# Designing a minibinder against the Phytoplasma ribonuclease P protein

The target is the protein component of ribonuclease P from Phytoplasma, part of the enzyme that trims the 5′ leader from precursor tRNAs. The binder is a helical miniprotein of 74 residues. Every structure and outcome here is a model prediction, and experiments might show something different.

Target sequence: MKKKFIIKKDIDISNILKLKKSIGNPFFVLYYSKNKNQTHFKFALSIGKKYGKAYERNLIKRRLRMIIHEFHILIDFKISFVLVIKPKAKNLTFQQIKEDFFILLKKSNLII

Starting binder: MSEKAKEEIKNFESTVKMMLDHGIERILKVLKEKGPGSEEAIREISYIISKTAAAIIDRRATLLAELKEDAEAQ

Here is the predicted structure of the unmutated complex.
């Protein structure tokens, strides 16, 4: 996934989380905002140490970046989102992560 | 073909189905909200079809790169 799609500043992540526009399930919470001046969507992945070891946290993040890339053409370009990863997501297969994430995108109206 | 390649193809097929199912859902919603005689509805439906096709083509390009890399590792 190209670095331009990644939210780099912690303040920008905080601002999205503060809006409390979110939808969640046992595995993820998706926070989002719209920015009329964006030319492409932006995202960040948030994961706590309670999830597991560093290599486990890196694995789920790598899987989610792959999944976000698979759907990137369908994601509304005006959207910035933060995906919070919960410990229960560790039990999901790659396909289960993809299906659950896609449902969240649909429910939040972030996908064309 | 390797087991990894078979898995990548199955993942591709699943993703394409997810994209198409979503596109159909969106098209039906547009027709319900605006009616089939609406010029705006036709433009929205055309956009949905175009974006869905572009997403599938992009995913296919990624799959082909993955299969080539897997074959070279054999």
């Amino acid at each position: 996934m190209k670095k331009k799609f990644i939210i780099k500043k912690d303040i920008d992540i905080s601002n999205i989380l503060k809006l409390k526009k979110s939808i969640g399930n046992p595995f993820f919470v998706l926070y989002y905002s719209k920015n009329k001046n964006q030319t492409h969507f932006k995202f960040a992945l948030s994961i706590g140490k309670k999830y597991g070891k560093a290599y486990e946290r890196n694995l789920i993040k790598r899987r989610l970046r792959m999944i976000i890339h698979e759907f990137h053409i369908l994601i509304d370009f005006k959207i910035s989102f933060v995906l919070v990863i919960k410990p229960k997501a560790k039990n999901l297969t790659f396909q289960q992560i993809k299906e659950d994430f896609f449902i969240l995108l649909k429910k939040s109206n972030l996908i064309i | 073909m390797s087991e990894k390649a078979k898995e990548e193809i199955k993942n591709f097929e699943s993703t394409v189905k997810m994209m198409l199912d979503h596109g159909i859902e969106r098209i039906l919603k547009v027709l319900k909200e605006k009616g089939p005689g609406s010029e705006e509805a036709i433009r929205e439906i055309s956009y949905i079809i175009s974006k869905t096709a572009a997403a599938i083509i992009d995913r296919r390009a990624t799959l082909l790169a993955e299969l080539k890399e897997d074959a070279e590792a054999q």

The site is mostly helical. It offers hydrophobic side chains at Phe71, Ile73, Leu74 and Phe102, with Ile111 and Ile112 in a loop at the end of the chain. Among them lie the polar and charged Glu70, Gln95, Lys98, Glu99 and Lys106. The binder meets this surface with its first and second helices. Each mutant is made from the incumbent, the leading design at that moment, and is compared with it.

## R26K

Replacing binder Arg26 with lysine, in the first helix, leaves predicted binding essentially unchanged. The arginine donates a hydrogen bond to the backbone of target Ile112, whereas the lysine simply rests against that residue. The hydrogen bond therefore seems to contribute little. The starting design remains the incumbent.

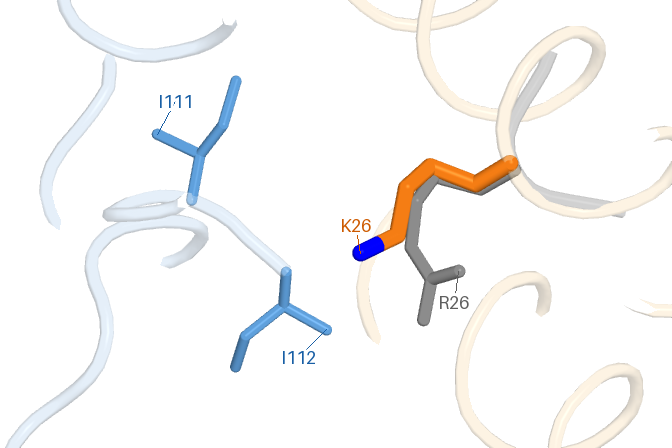
R26K near target Ile111 and Ile112, with the old side chain in gray, the new one in orange and target residues in blue. Dashes in these pictures mark polar contacts in a single prediction; the text counts only contacts that most of the models share.

## M19P

With proline in place of Met19 in the binder's first helix, the design is far less likely to bind, by the model. Methionine lies against target Phe71 and Leu74, but the mutant cannot be placed reliably on the target at all. Proline lacks the backbone NH that a helix needs, so it probably distorts the helix as well as shortening the hydrophobic side chain. Met19 stays.

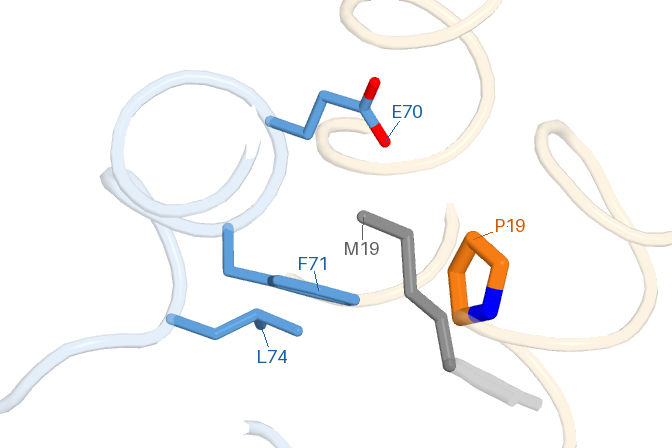
M19P laid onto the incumbent's pose, beside target Glu70, Phe71 and Leu74.

## M19I

Isoleucine at the same binder position is predicted to improve binding. It touches target Phe71 and Leu74 just as methionine does, so the gain comes with no new partner. A branched, less flexible side chain may fit this greasy patch more snugly while preserving the helix. The M19I mutant becomes the incumbent.

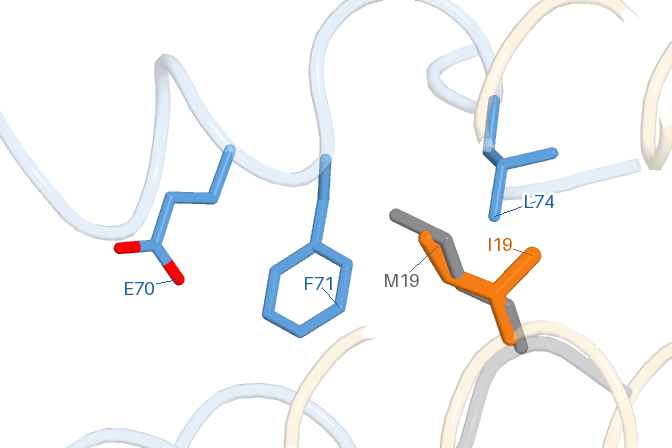
M19I with target Glu70, Phe71 and Leu74.

## N11V

Predicted affinity falls sharply when binder Asn11, in the first helix, becomes valine. In the incumbent, the asparagine hydrogen-bonds to target Glu70 and Lys98, while valine only grazes Lys98. An amide can both donate and accept hydrogen bonds, which suits neighbors of opposite charge. Valine can do neither with its side chain, a likely reason for the loss. Asn11 is kept.

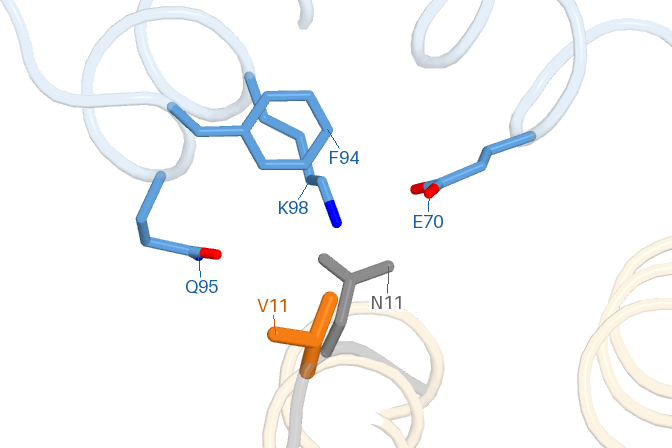
N11V with target Glu70, Phe94, Gln95 and Lys98.

## D58N

Changing Asp58 to asparagine in the binder's second helix is predicted to impair binding. Both side chains sit against target Ile73, so the contacts do not account for the difference. Because the two are nearly the same shape, the negative charge may matter, although no salt bridge is seen. The mutation is dropped.

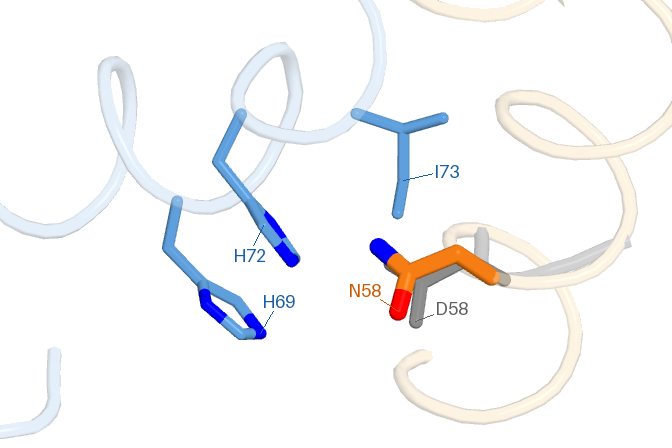
D58N with target His69, His72 and Ile73.

## A55P

Proline at binder Ala55, in the second helix, reduces predicted binding. It still touches target Ile73 and Leu74, but nearby interactions give way: binder Lys51 no longer leans on Ile73, and binder Arg59 loses its salt bridge to target Glu70. Losses a turn away on either side suggest that proline disturbs the helix. Alanine stays.

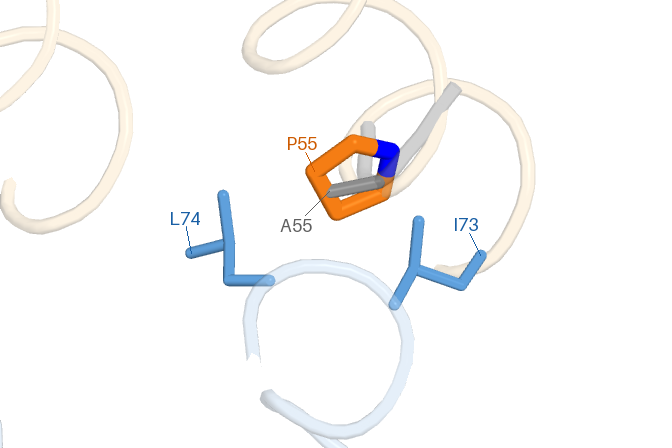
A55P with target Ile73 and Leu74.

## R59F

The binder is less likely to bind, by the model, with phenylalanine replacing Arg59 in the second helix. Arginine both lies along target Glu70 and forms a salt bridge with it. The ring keeps the contact but offers no polar group, which plausibly makes it a poor neighbor for a glutamate. The incumbent stands.

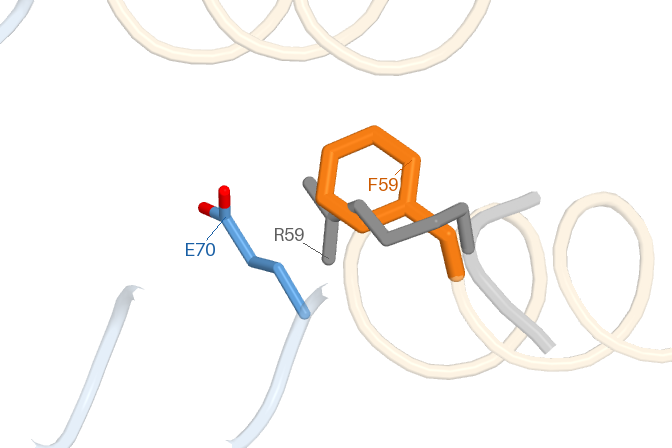
R59F beside target Glu70.

## D58L

Leucine in place of binder Asp58 greatly reduces predicted binding. It still meets target Ile73, and binder Ala54 now does too. Elsewhere, binder Thr15 loses its hydrogen bond to target Glu70, binder Met18 comes away from target Phe71, and binder Arg59 sits near the like charge of target Lys98.

These scattered changes suggest that the whole binder shifts. Both replacements for Asp58 remove its charge, and the bulkier, nonpolar one fares worse. Aspartate is retained.

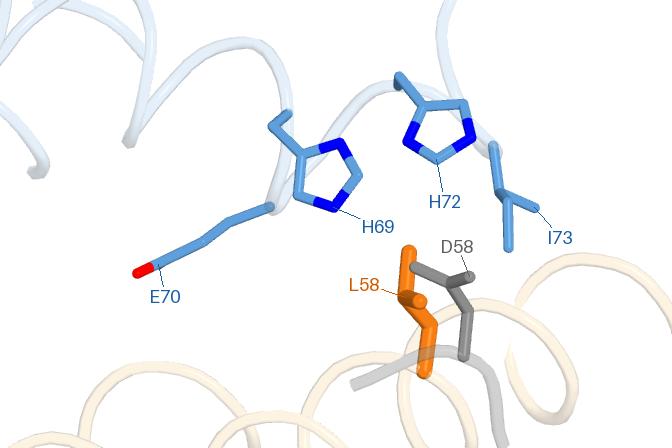
D58L with target His69, Glu70, His72 and Ile73.

## M18Y

Swapping binder Met18 for tyrosine, in the first helix, makes predicted affinity fall steeply. Tyrosine touches the same target residues as methionine: Phe71, Lys98, Glu99 and Phe102. One turn along, however, binder His22 loses contact with target Lys106. A flexible methionine can mold itself to this space, whereas a rigid ring may prop the helix away. Met18 stays.

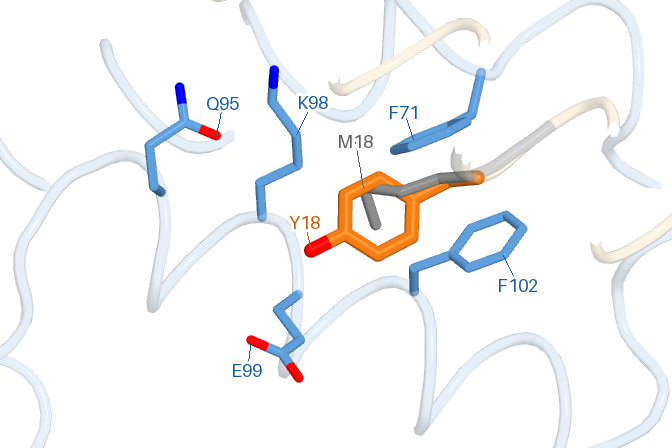
M18Y with target Phe71, Gln95, Lys98, Glu99 and Phe102.

## K51I

Predicted binding is about the same with isoleucine at binder Lys51, in the second helix. Both residues nestle against target Ile73 and Ile112. The mutant lacks the lysine's hydrogen bond to the Ile73 backbone, and also the salt bridge between binder Arg59 and target Glu70. Hydrophobic contact may be this position's main job, or it may offset those losses. The incumbent keeps Lys51.

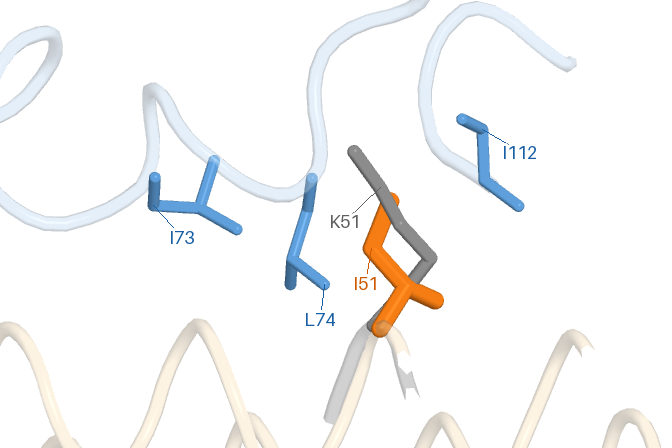
K51I with target Ile73, Leu74 and Ile112.

## T15A

Trimming binder Thr15 to alanine, in the first helix, is predicted to impair binding severely. Threonine hydrogen-bonds to target Glu70 and Lys98 and also lies against Phe71, while alanine merely touches Glu70. The hydroxyl and methyl groups appear well matched to this boundary between charged and hydrophobic surface. As with N11V, losing bonds to that charged pair accompanies a large setback. Thr15 is kept.

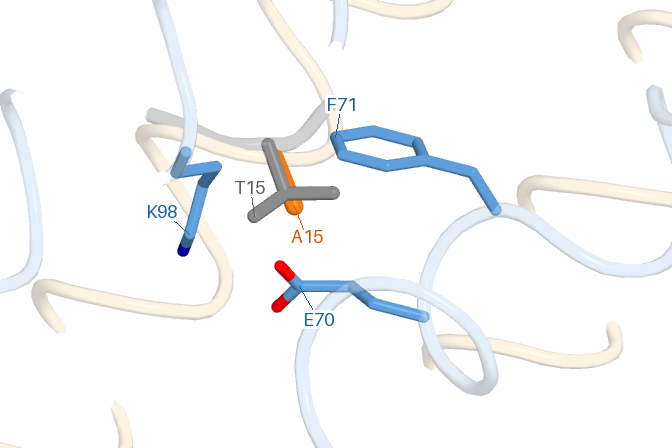
T15A with target Glu70, Phe71 and Lys98.

## R59E

Glutamate at binder position 59 makes the design much less likely to bind, by the model. The side chain still touches target Glu70, but arginine's salt bridge gives way to two negative charges close together. Repulsion would explain why this mutant fares worse than the uncharged R59F. It is set aside.

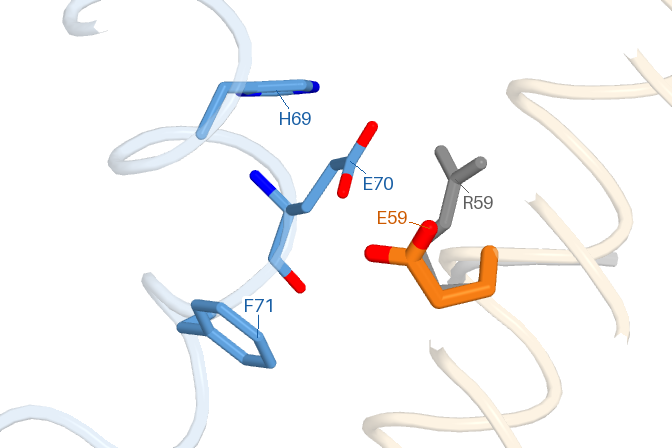
R59E with target His69, Glu70 and Phe71.

## R26V

Valine at binder Arg26 makes no real difference to predicted binding. In this comparison, even the arginine only brushes target Ile112, as does the valine. Together with R26K, this suggests a peripheral position where neither length nor charge is important. The incumbent is unchanged.

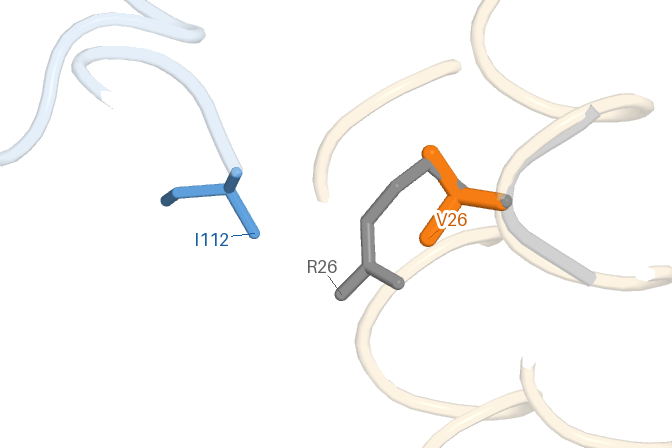
R26V near target Ile112.

## A65E

When binder Ala65, in the second helix, becomes glutamate, predicted affinity holds level. Neither residue makes a lasting contact with the target, so the added charge presumably has little to act on. The mutation is not carried forward.

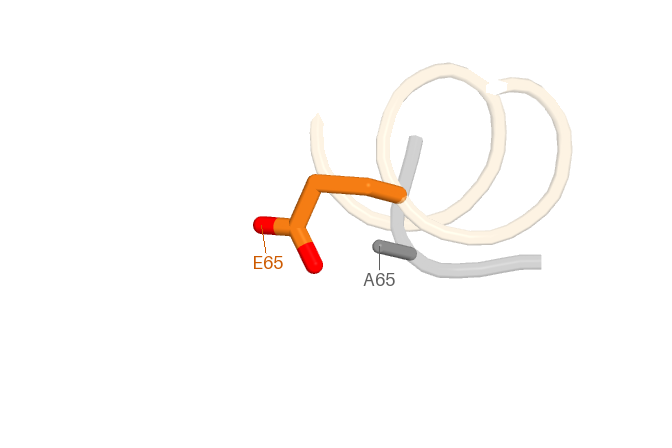
A65E, with no target residue close enough to be drawn.

## H22I

Predicted binding is reduced when isoleucine replaces His22 in the binder's first helix. Both contact target Phe102, Lys106 and Ile111, but only histidine hydrogen-bonds to the backbone of Ile112. That bond, perhaps along with the ring's flat shape, seems to supply something that a purely hydrophobic side chain cannot. His22 stays.

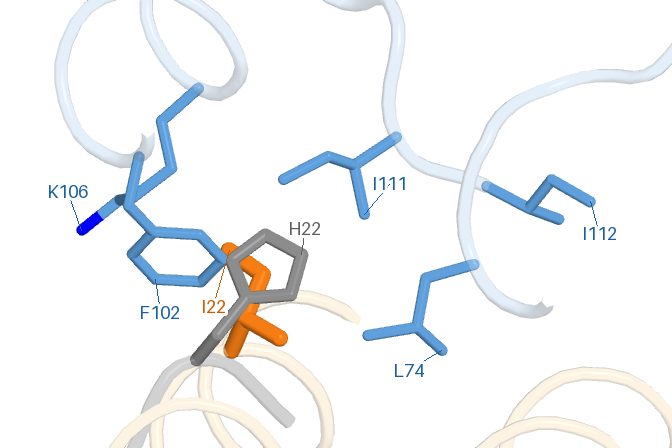
H22I with target Leu74, Phe102, Lys106, Ile111 and Ile112.

## R59N

With asparagine at binder Arg59, predicted affinity rises. The salt bridge to target Glu70 disappears, but the asparagine stays against that residue and hydrogen-bonds to its backbone. Binder Thr15 also settles against Glu70.

So a positive charge is not required here. Taken with R59F and R59E, the result suggests that this position favors a hydrogen-bond donor, and that a short, neutral one may let the binder sit closer. This mutant, which also carries M19I, becomes the incumbent.

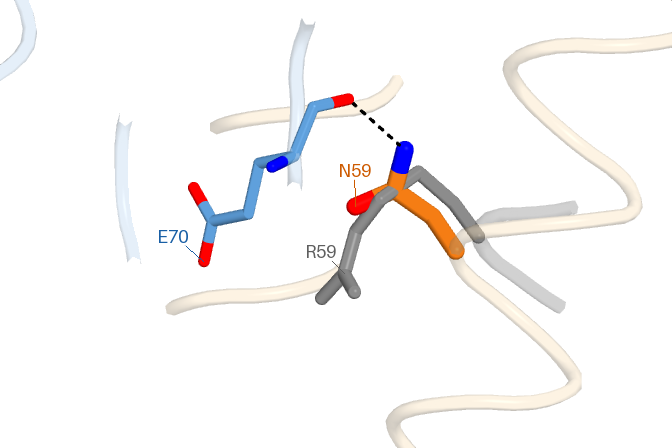
R59N beside target Glu70.

## A55K

Lysine at binder Ala55 is predicted to impair binding drastically. Alanine tucks against target Ile73 and Leu74, while the mutant yields no dependable bound arrangement. There are thus no new contacts to inspect, but a long, charged side chain probably cannot fit this close hydrophobic spot. Alanine, which is small and favors helices, has fared better than both proline and lysine, and it stays.

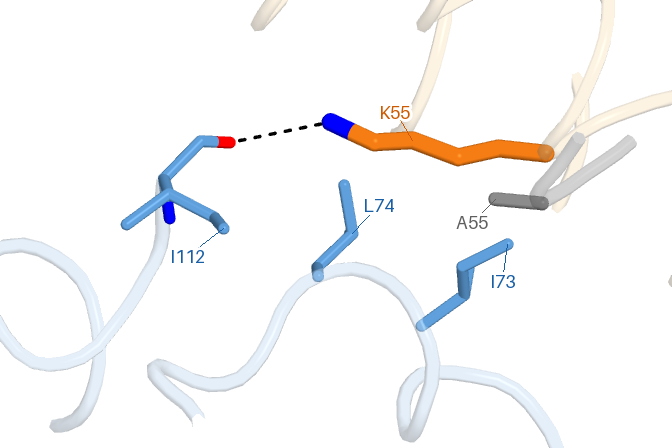
A55K with target Ile73, Leu74 and Ile112.

## E66Q

Changing Glu66 to glutamine in the binder's second helix leaves predicted binding much as it was. The glutamate only skims target Met66, and the glutamine has no consistent partner. Binder Arg26 also loses its hydrogen bond to the backbone of target Ile112, which again appears dispensable. The incumbent is retained.

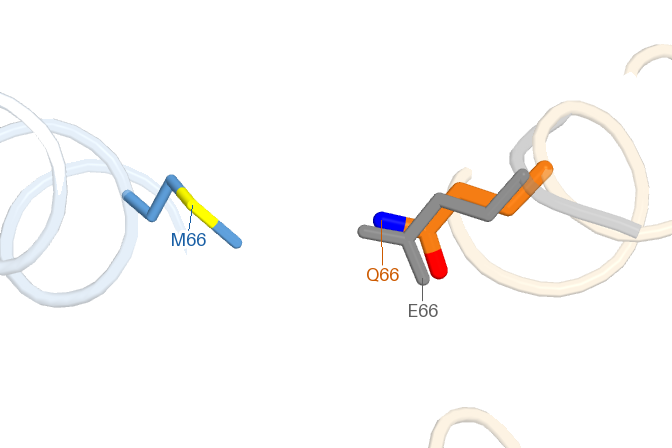
E66Q near target Met66.

## The final design

The best design overall carries M19I and R59N. By the model, it is far more likely to bind than the starting design, and its interface is predicted with confidence.

Final binder: MSEKAKEEIKNFESTVKMILDHGIERILKVLKEKGPGSEEAIREISYIISKTAAAIIDNRATLLAELKEDAEAQ

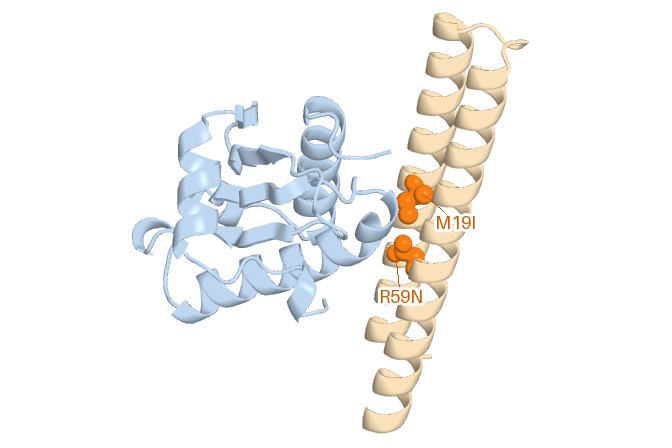
The final complex, with the target in pale blue, the binder in pale orange and the side chains that differ from the start as orange spheres.

## What this target wants from a binder

On the first helix, the predictions favor small polar side chains, binder Asn11 and Thr15, that hydrogen-bond to target Glu70 and Lys98. Next comes hydrophobic contact, with flexible Met18 against target Phe71 and Phe102, and branched Ile19 against Phe71 and Leu74. Binder His22 combines close contact with a hydrogen bond to the backbone of target Ile112. Binder Ser14 and Glu25 pair with target Gln95 and Lys106, respectively, but their importance is untested.

On the second helix, the predictions favor a small alanine at 55 against target Ile73 and Leu74, aspartate at 58, and a short, neutral donor at 59 for the backbone of target Glu70. Binder positions 26, 51, 65 and 66 tolerate the replacements tried.

The predictions argue against proline in either contact helix, a bulky ring at 18, a long charged residue at 55, and removing the charge at 58. They also disfavor nonpolar replacements for the hydrogen-bonding residues at 11, 15, 22 and 59, and a negative charge at 59, facing target Glu70.